Scientist: The target is an Actinomadura protein containing an RNA polymerase sigma factor 70 region 4 type 2 domain.

Target sequence: MGKHTGSLAPGLPGERARPAVVARAFQTLPSAHREILTETVFRDRSVNEAAATLGVPVDVVKVRVYHALRALNTALSAPHPMM

Starting antibody Fv, numbered sequentially along each chain: VH: EVQLVESGGGLVQPGGSLRLSCAASGFFFDYRKMNWVRQAPGKGLEWVGEIINGIPSETTHYAESVKGRFTISRDDSKNSLYLQMNSLKTEDTAVYYCARGPYYFGGSFLFDNKDNPWGQGTTVTVSS VL: DIVMTQTPLSLSVTPGQPASISCKSSQSLLSSDGYTYLNWVLQKPGQSPQRLIYEASNRSSGVPDRFSGSGSGTDFTLKISRVEAEDVGVYYCMQTLRLLTFGQGTKLEIK

Predicted structure:
């Protein structure tokens, strides 16, 4: 019974961006993306709580979060800007 | 206020099937990696499997001891995680926990919160 | 899979005395991103597990400073500077670099 190797191969599941890298990428986002991510993901709030806070339907919150996360993921993959 | 509540445990005979649920509340459930972990009576913690919410697709991974018999799924519209257990064996007797993992998007980790809660657990007993 | 080995498997400690738990991994838990994917988890009697330490040495919210984690690579230590009655339970090391695996657990009791 050998090791279940291959964990070093494609897409290391546990690897994550460092907080400083995430913070810099976050600051490159448009303010609307920063707002929705703050009110959901970073504040650890439910979709219903964010919808109530922002005064929008739950479906709108989910769409905004999707686009904001997509933008953040792209920013994390881009070359680091000299800032 | 972040809560995970497992349900669906019970007594089942070997060879039987059971479906566990984990209801999530108090946080944004979509895009979270979620884990199932179990604990046999008097024993330590054993990872069962994970589901990674990634765009374009979900991926799952399983412990060798359950591969082919257990299936993890999720329904983001219901903030729910599921574990379908088939061909149950007496060694599957355990308390089953769900545990929140980090955010994934595009197949990659994005970040993780400092605190990731576990549920209270639901008990599965497999015996004749 | 990455094998996690804890020692000792049980501890009996006089209140107010220190405790130390060792965890060894079969592979380095240091990733190319500079992070070490080692956590310590406590399961108190009758309760669900709760995380105490992440990234080898960082305390989770609400965890008292008498808990400290150290180590790198494959060798890790959890220390409790002064054990209190509320610290009773089973301590697990857990790695998240690959598919999740746990140490066997260390049961801590008060004498």
């Amino acid at each position: 019974m050998g090791k279940h190797t291959g964990s070093l191969a494609p897409g290391l599941p546990g690897e994550r961006a460092r907080p400083a890298v995430v913070a810099r990428a976050f600051q490159t986002l448009p303010s609307a993306h920063r707002e929705i991510l703050t009110e959901t993901v970073f504040r650890d709030r439910s979709v219903n709580e964010a919808a109530a806070t922002l005064g929008v339907p739950v479906d709108v919150v989910k769409v905004r979060v999707y686009h904001a996360l997509r933008a953040l993921n792209t920013a994390l993959s881009a070359p680091h800007p000299m800032m | 206020e972040v809560q995970l509540v497992e349900s669906g445990g019970g007594l089942v005979q070997p060879g039987g099937s059971l479906r566990l649920s984990c209801a999530a509340s108090g946080f944004f459930f979509d895009y979270r990696k979620m884990n199932w972990v179990r604990q046999a009576p008097g024993k330590g913690l054993e990872w069962v499997g994970e589901i990674i919410n990634g765009i374009p697709s979900e991926t799952t991974h399983y412990a060798e001891s359950v591969k082919g018999r257990f299936t993890i799924s999720r329904d983001d519209s219901k903030n729910s995680l599921y574990l379908q257990m088939n061909s149950l064996k007496t060694e599957d007797t355990a308390v089953y926990y769900c545990a929140r993992g980090p955010y994934y998007f595009g197949g990659s980790f994005l970040f993780d919160n400092k605190d990731n809660p576990w549920g209270q657990g639901t008990t599965v007993t497999v015996s004749s | 899979d990455i094998v996690m080995t804890q020692t000792p498997l049980s501890l009996s400690v006089t209140p107010g005395q220190p405790a130390s738990i060792s965890c060894k991994s079969s592979q380095s838990l240091l990733s190319s991103d500079g992070y070490t994917y080692l956590n310590w988890v406590l399961q108190k009697p009758g309760q669900s597990p709760q995380r105490l330490i992440y990234e080898a040495s960082n305390r989770s919210s609400g965890v008292p400073d008498r808990f400290s984690g150290s180590g790198s690579g494959t060798d890790f230590t959890l220390k409790i500077s002064r054990v209190e009655a509320e610290d009773v339970g089973v301590y697990y090391c857990m790695q998240t670099l690959r598919l999740l695996t746990f140490g066997q657990g260390t049961k801590l009791e008060i004498k």

The structures here are computed rather than measured, so every effect on binding is a prediction.

Tell me if light T96Y, in CDR-L3, compromises binding.

Colleague: Yes, predicted binding is compromised, so the starting antibody remains the working design. The threonine only grazes target P13, and the tyrosine finds no lasting partner. The antibody shifts, giving heavy F109 a backbone hydrogen bond with target A17 but pulling light R98 off target L12.

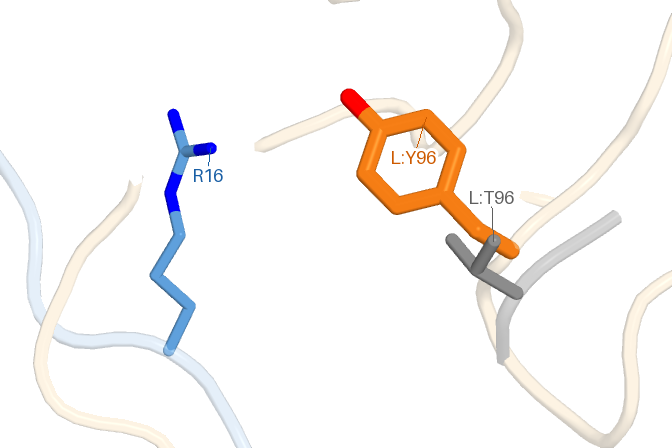
Light T96Y near target R16, with the old side chain gray, the new one orange and target residues blue. Dashes in these pictures mark polar contacts in a single prediction; the description keeps to bonds found in a majority of the models.

Scientist: Can the heavy S108R variant, in CDR-H3, out-bind the working design?

Colleague: Yes, it is predicted to, and we keep it. Serine has no stable contact, whereas arginine forms a salt bridge with target E15, hydrogen-bonds to target N73 and S77, and lies against target L76. Its length and charged tip seem to reach partners that serine cannot.

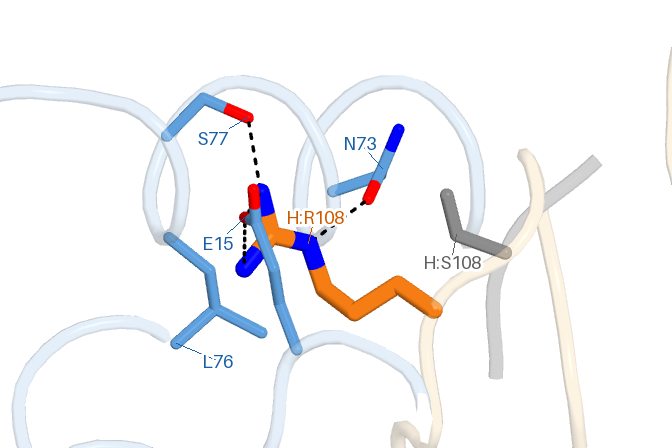
Heavy S108R with target E15, N73, L76 and S77.

Scientist: How does light T96D with light L99Y, both in CDR-L3, stack up against the working design?

Colleague: Ahead of it in modelled binding, so both carry forward. Light 96 goes from no lasting contact to a salt bridge with target R16, while light 99 keeps target G11 but gives up P10. As the pose adjusts, heavy F109 gains target P13 and G14, heavy F111 gains target V22, and heavy F105 loses target N73. Charge pairing may help, but this step cannot separate the mutations.

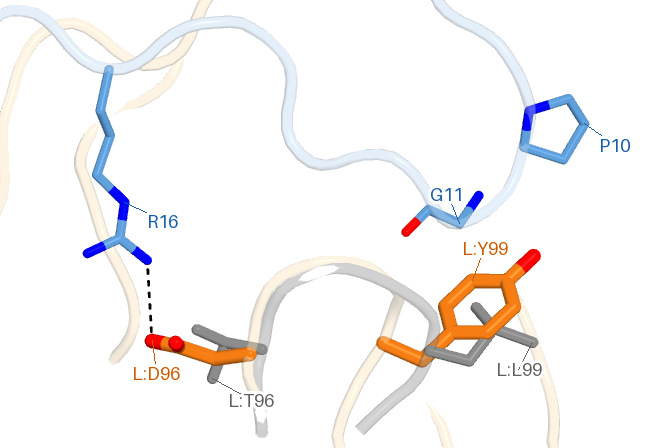
Light T96D and L99Y with target P10, G11 and R16.

Scientist: Is the reversal, heavy R108S, worth pursuing for binding?

Colleague: No, it is predicted to bind worse, so arginine stays. Its hydrogen bonds to target S77 and the N73 backbone, and its contact with target L76, give way to a faint touch on target E15 and N73. Heavy F111 also loses target V22. This supports the idea that reach matters here.

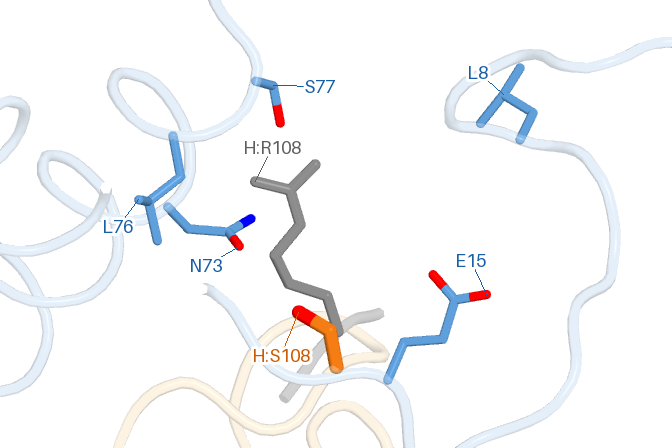
Heavy R108S with target E15, N73, L76 and S77.

Scientist: With heavy Y104M in CDR-H3 and light Y35K in CDR-L1, is binding tightened or loosened?

Colleague: Tightened, by the look of the prediction, and both join the working design. Yet heavy 104 loses its contact with target L8, and light 35 trades packing against target R16 for a graze of P19. The benefit may come from the shifted pose, where heavy Y31, F105 and N113 gain target V65, N73 and D44, respectively. Meanwhile heavy F27 eases off target D44, and heavy F109 leaves target P13 and G14. Neither mutation can be credited alone.

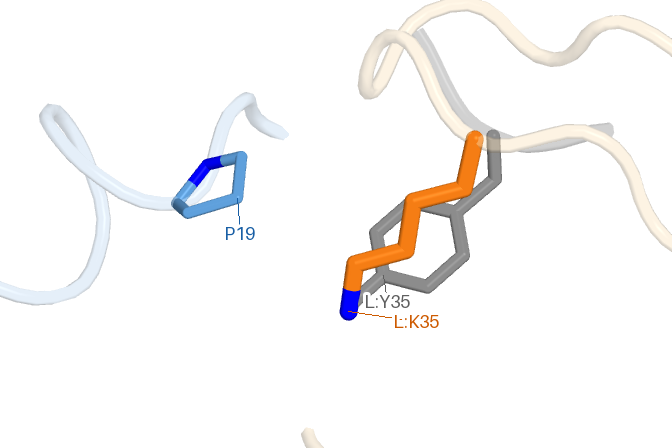
Light Y35K near target P19, with the old binder laid onto the new pose.

Scientist: Tell me if heavy F28I in CDR-H1, together with heavy F105E in CDR-H3, compromises binding.

Colleague: Yes, predicted binding suffers severely, and we keep neither. Heavy F28 normally rests against target V47, K62 and V65, with a backbone hydrogen bond to target R45. Heavy F105 covers target Y66, L69, R70 and N73. The variant cannot be placed reliably, so its contacts are unknown. Removing both rings probably sacrifices substantial packing against the helices.

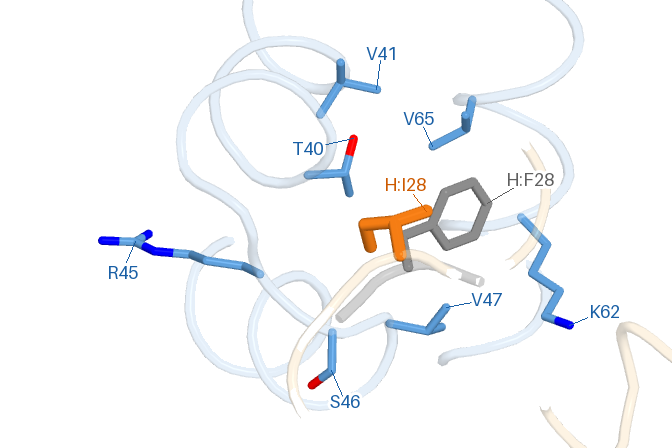
Heavy F28I laid onto the earlier pose, with target R45, V47, K62 and V65.

Scientist: Can heavy S57G in CDR-H2, with heavy F109Y in CDR-H3, out-bind the working design?

Colleague: No, it ties in the predictions, so we leave both behind. The pose moves, but heavy 57 has no lasting contact either way, and both rings at heavy 109 lie against target R16. The added hydroxyl has no evident role.

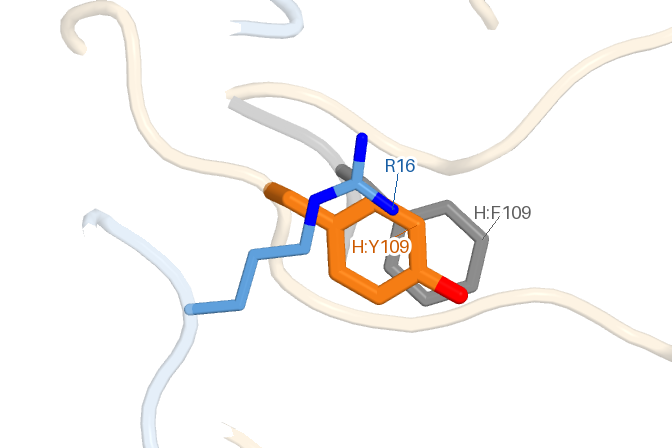
Heavy F109Y beside target R16.

Scientist: How does heavy F27T in CDR-H1, with heavy F109D, stack up on binding?

Colleague: Far behind in the predictions, and both are dropped. In the working design, heavy F27 only skims target D44, R45 and S46, while heavy F109 leans on target R16. Aspartate might seem a natural partner for that arginine, but no dependable pose emerges to show such pairing. Losing either ring could be responsible.

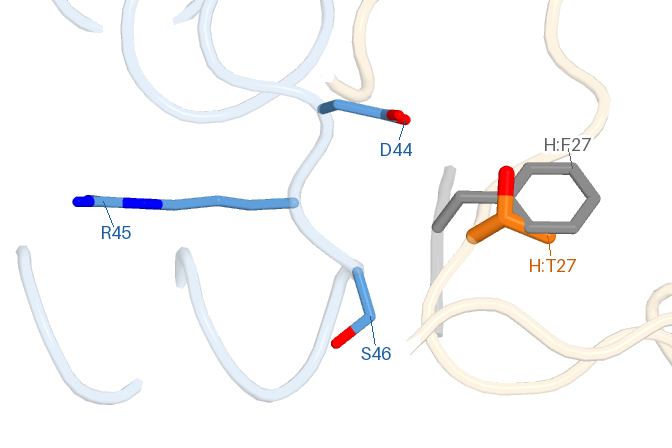
Heavy F27T laid onto the earlier pose, with target D44, R45 and S46.

Scientist: Is heavy F109L with light D96F worth pursuing?

Colleague: No, its computed binding is worse, so the working design stands. Leucine retains the contact with target R16 and adds a backbone hydrogen bond with target E15. Light D96 by now only brushes target R16, as does its replacement. In the altered pose, heavy R108 and F111 gain packing against target E15 and L72, respectively. However, heavy N113 loses target D44, and light D33 loses its backbone bond with target R16. Those losses may outweigh the gains.

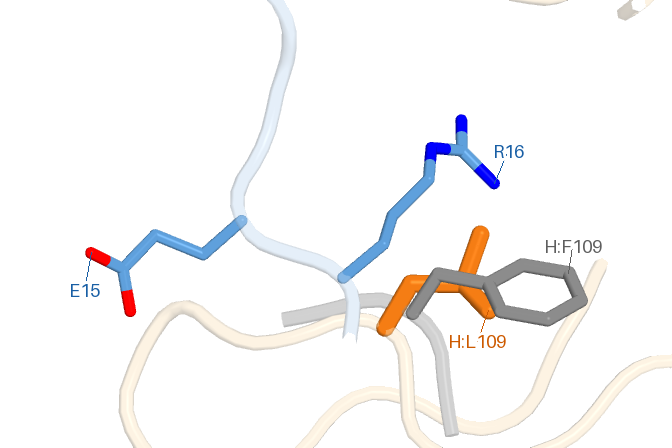
Heavy F109L with target E15 and R16.

Scientist: With heavy Y31E in CDR-H1 and heavy N113K in CDR-H3, is binding tightened or loosened?

Colleague: Greatly loosened, going by the prediction, so neither stays. Heavy Y31 sits against target V65, Y66 and L69, while heavy N113 hydrogen-bonds to the backbone of target V41 and contacts target D44. The variant has no trustworthy pose. A charged glutamate would plausibly suit that largely hydrophobic helix face poorly, though the lysine may contribute too.

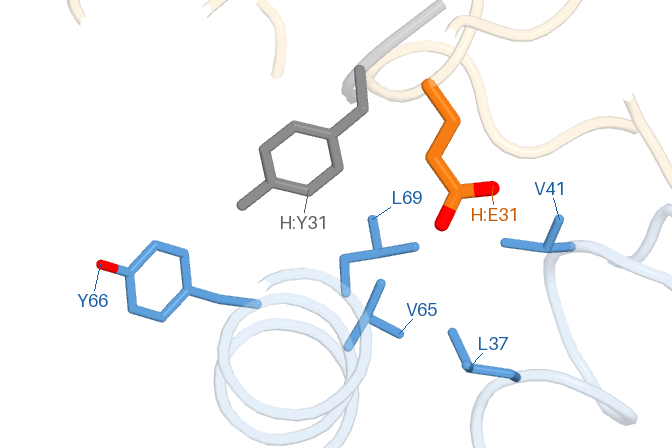
Heavy Y31E laid onto the earlier pose, with target V65, Y66 and L69.

Scientist: Tell me if heavy F27M, with heavy F111N in CDR-H3, compromises binding.

Colleague: Yes, modelled binding is weaker, and we discard the pair. Methionine skims target D44, R45 and S46 just as phenylalanine does. Heavy F111 nestles against target V41 and F42, but asparagine holds nothing steadily, which suggests lost hydrophobic packing as a cause. The pose also changes: heavy F28 gains target V41 and moves its backbone bond from target R45 to D44, heavy framework D76 loses its bond to target K62, and heavy F105 leaves target Y66.

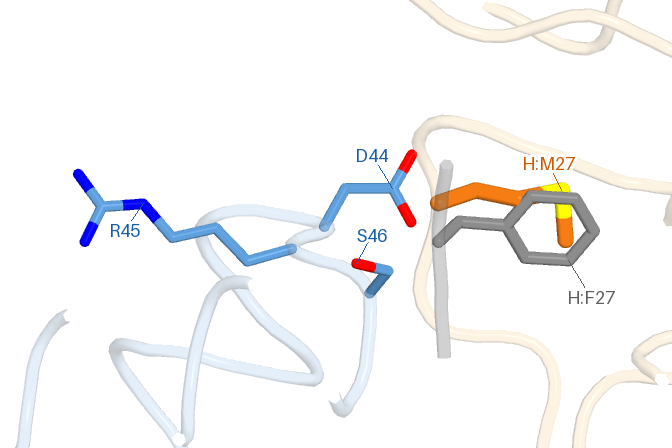
Heavy F27M with target D44, R45 and S46.

Scientist: Can the heavy I52R variant, in CDR-H2, out-bind the working design?

Colleague: No, it is predicted to fall short, so isoleucine stays. Neither residue has a stable target contact, so direct contacts don't explain this. The effect may be indirect, since the antibody shifts and light D33 loses its backbone bond with target R16.

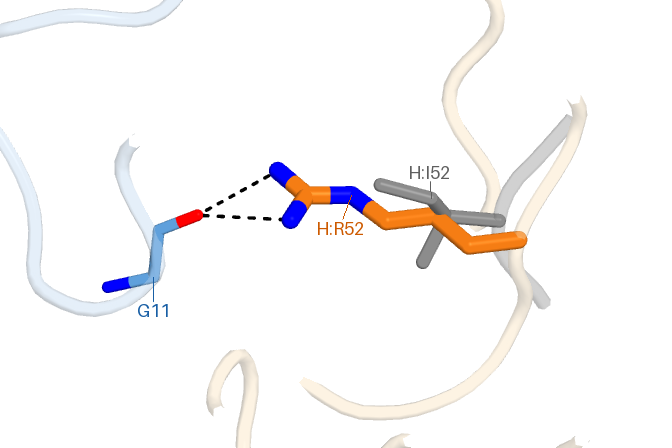
Heavy I52R near target G11, with the old binder laid onto the new pose.

Scientist: How does heavy I55V, also in CDR-H2, stack up against the working design?

Colleague: Roughly level in predicted binding, and we don't adopt it. Isoleucine presses against target Y66, which the shorter valine hardly reaches. That bit of packing seems to contribute little.

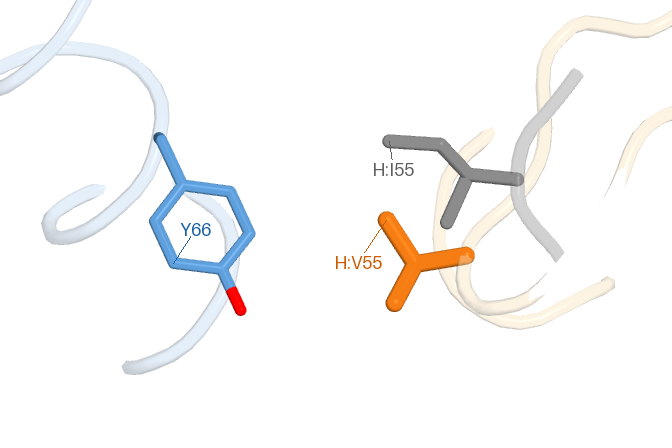
Heavy I55V beside target Y66.

Scientist: Is light D33I, in CDR-L1, worth pursuing for binding?

Colleague: No, it is expected to bind worse, so we retain aspartate. Light D33 lies against target R16 and shares a backbone hydrogen bond with it. Isoleucine spreads over target R16, A17 and R18, but that bond disappears, as does the one from light Y37 to target R16. Broader packing apparently cannot replace those polar contacts.

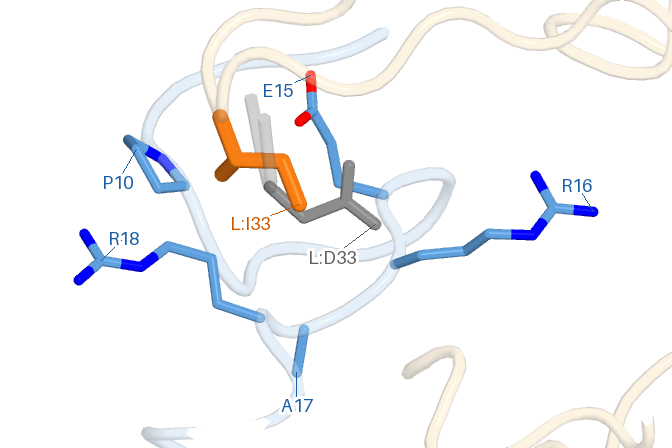
Light D33I with target R16, A17 and R18, with the old binder laid onto the new pose.

Scientist: With heavy Y103V in CDR-H3 and light A56V in CDR-L2, is binding tightened or loosened?

Colleague: Seemingly neither, as modelled, and the working design is unchanged. Valine at heavy 103 meets target V41 as tyrosine does, and light 56 makes no lasting contact in either form. A smaller hydrophobic side chain appears sufficient at heavy 103.

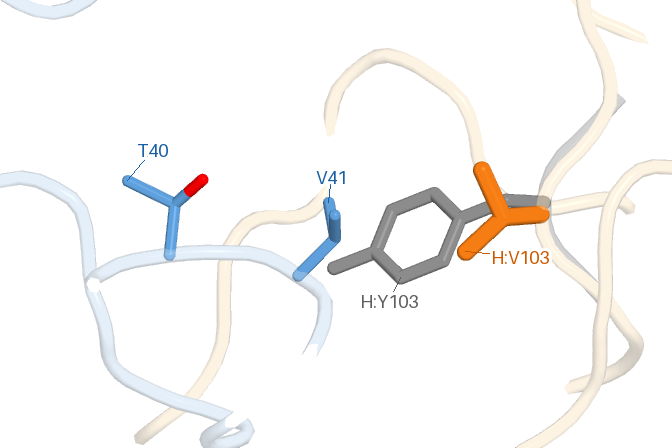
Heavy Y103V with target T40 and V41.

Scientist: Tell me if heavy F105I compromises binding.

Colleague: Yes, predicted binding drops, so phenylalanine stays. Its ring spans target Y66, L69, R70 and N73, while isoleucine retains only L69 and N73. Hydrophobicity alone seems insufficient here, since a broad ring can cover more of the helix.

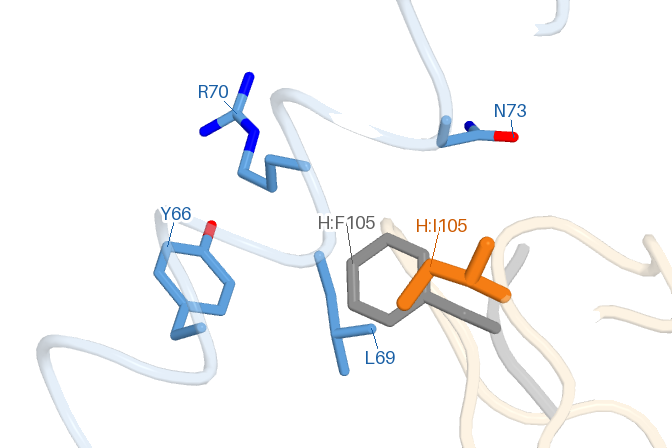
Heavy F105I with target Y66, L69, R70 and N73.

Scientist: Can heavy F105V, with light S32A in CDR-L1, out-bind the working design?

Colleague: No, it falls far short in the predictions, and neither is kept. Valine likewise holds target L69 and N73 but loses Y66 and R70. Alanine lacks the hydroxyl that bonds light S32 to the target R16 backbone, and merely brushes target R16 and R18. As the pose moves, light D33 and L97 also lose their bonds to target R16. New contacts from heavy I55 to target L69 and R70, and from heavy L110 to target L72, apparently cannot offset disturbing both regions.

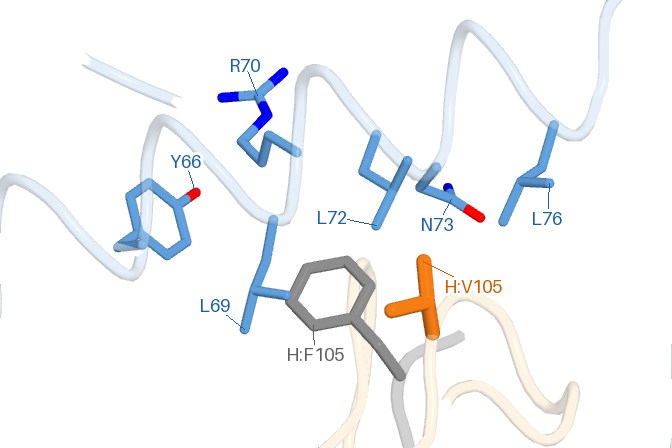
Heavy F105V with target Y66, L69, R70 and N73.

Scientist: Which design is best overall?

Colleague: The one carrying heavy Y104M and S108R with light Y35K, T96D and L99Y. It is predicted to bind far better than the start, with a confidently modelled interface.

Its sequence: VH: EVQLVESGGGLVQPGGSLRLSCAASGFFFDYRKMNWVRQAPGKGLEWVGEIINGIPSETTHYAESVKGRFTISRDDSKNSLYLQMNSLKTEDTAVYYCARGPYMFGGRFLFDNKDNPWGQGTTVTVSS VL: DIVMTQTPLSLSVTPGQPASISCKSSQSLLSSDGKTYLNWVLQKPGQSPQRLIYEASNRSSGVPDRFSGSGSGTDFTLKISRVEAEDVGVYYCMQDLRYLTFGQGTKLEIK

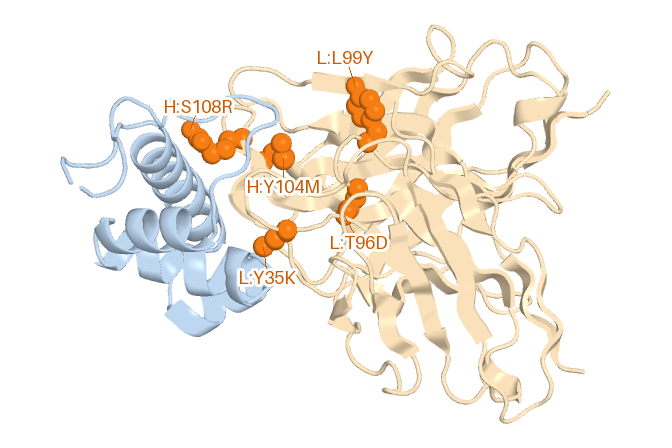
The whole final complex, with the target pale blue, the binder pale orange and side chains that differ from the start as orange spheres.

Scientist: What does this target want from a binder?

Colleague: The predictions favor aromatic side chains against its helices: heavy F28 and Y31 around target V65, heavy F111 on target V41 and F42, and heavy F105 along target Y66 to N73. Only heavy 105 has a single mutation supporting its ring; the others rest on paired changes. They also favor a long hydrogen-bond donor, heavy R108, reaching target N73 and S77.

Around target R16, they favor hydrogen bonds from light S32, D33, Y37 and L97, with phenylalanine or tyosinine at heavy 109. Salt bridges from heavy D30 to target K62, and from heavy R32 and R100 to target D44, appear in both the starting and final models, though no step tests them.

Heavy 55 and 103 seem to tolerate valine. The predictions argue against swapping the main rings for smaller or charged residues, shortening heavy R108 to serine, or gaining packing at the expense of the hydrogen bonds to target R16.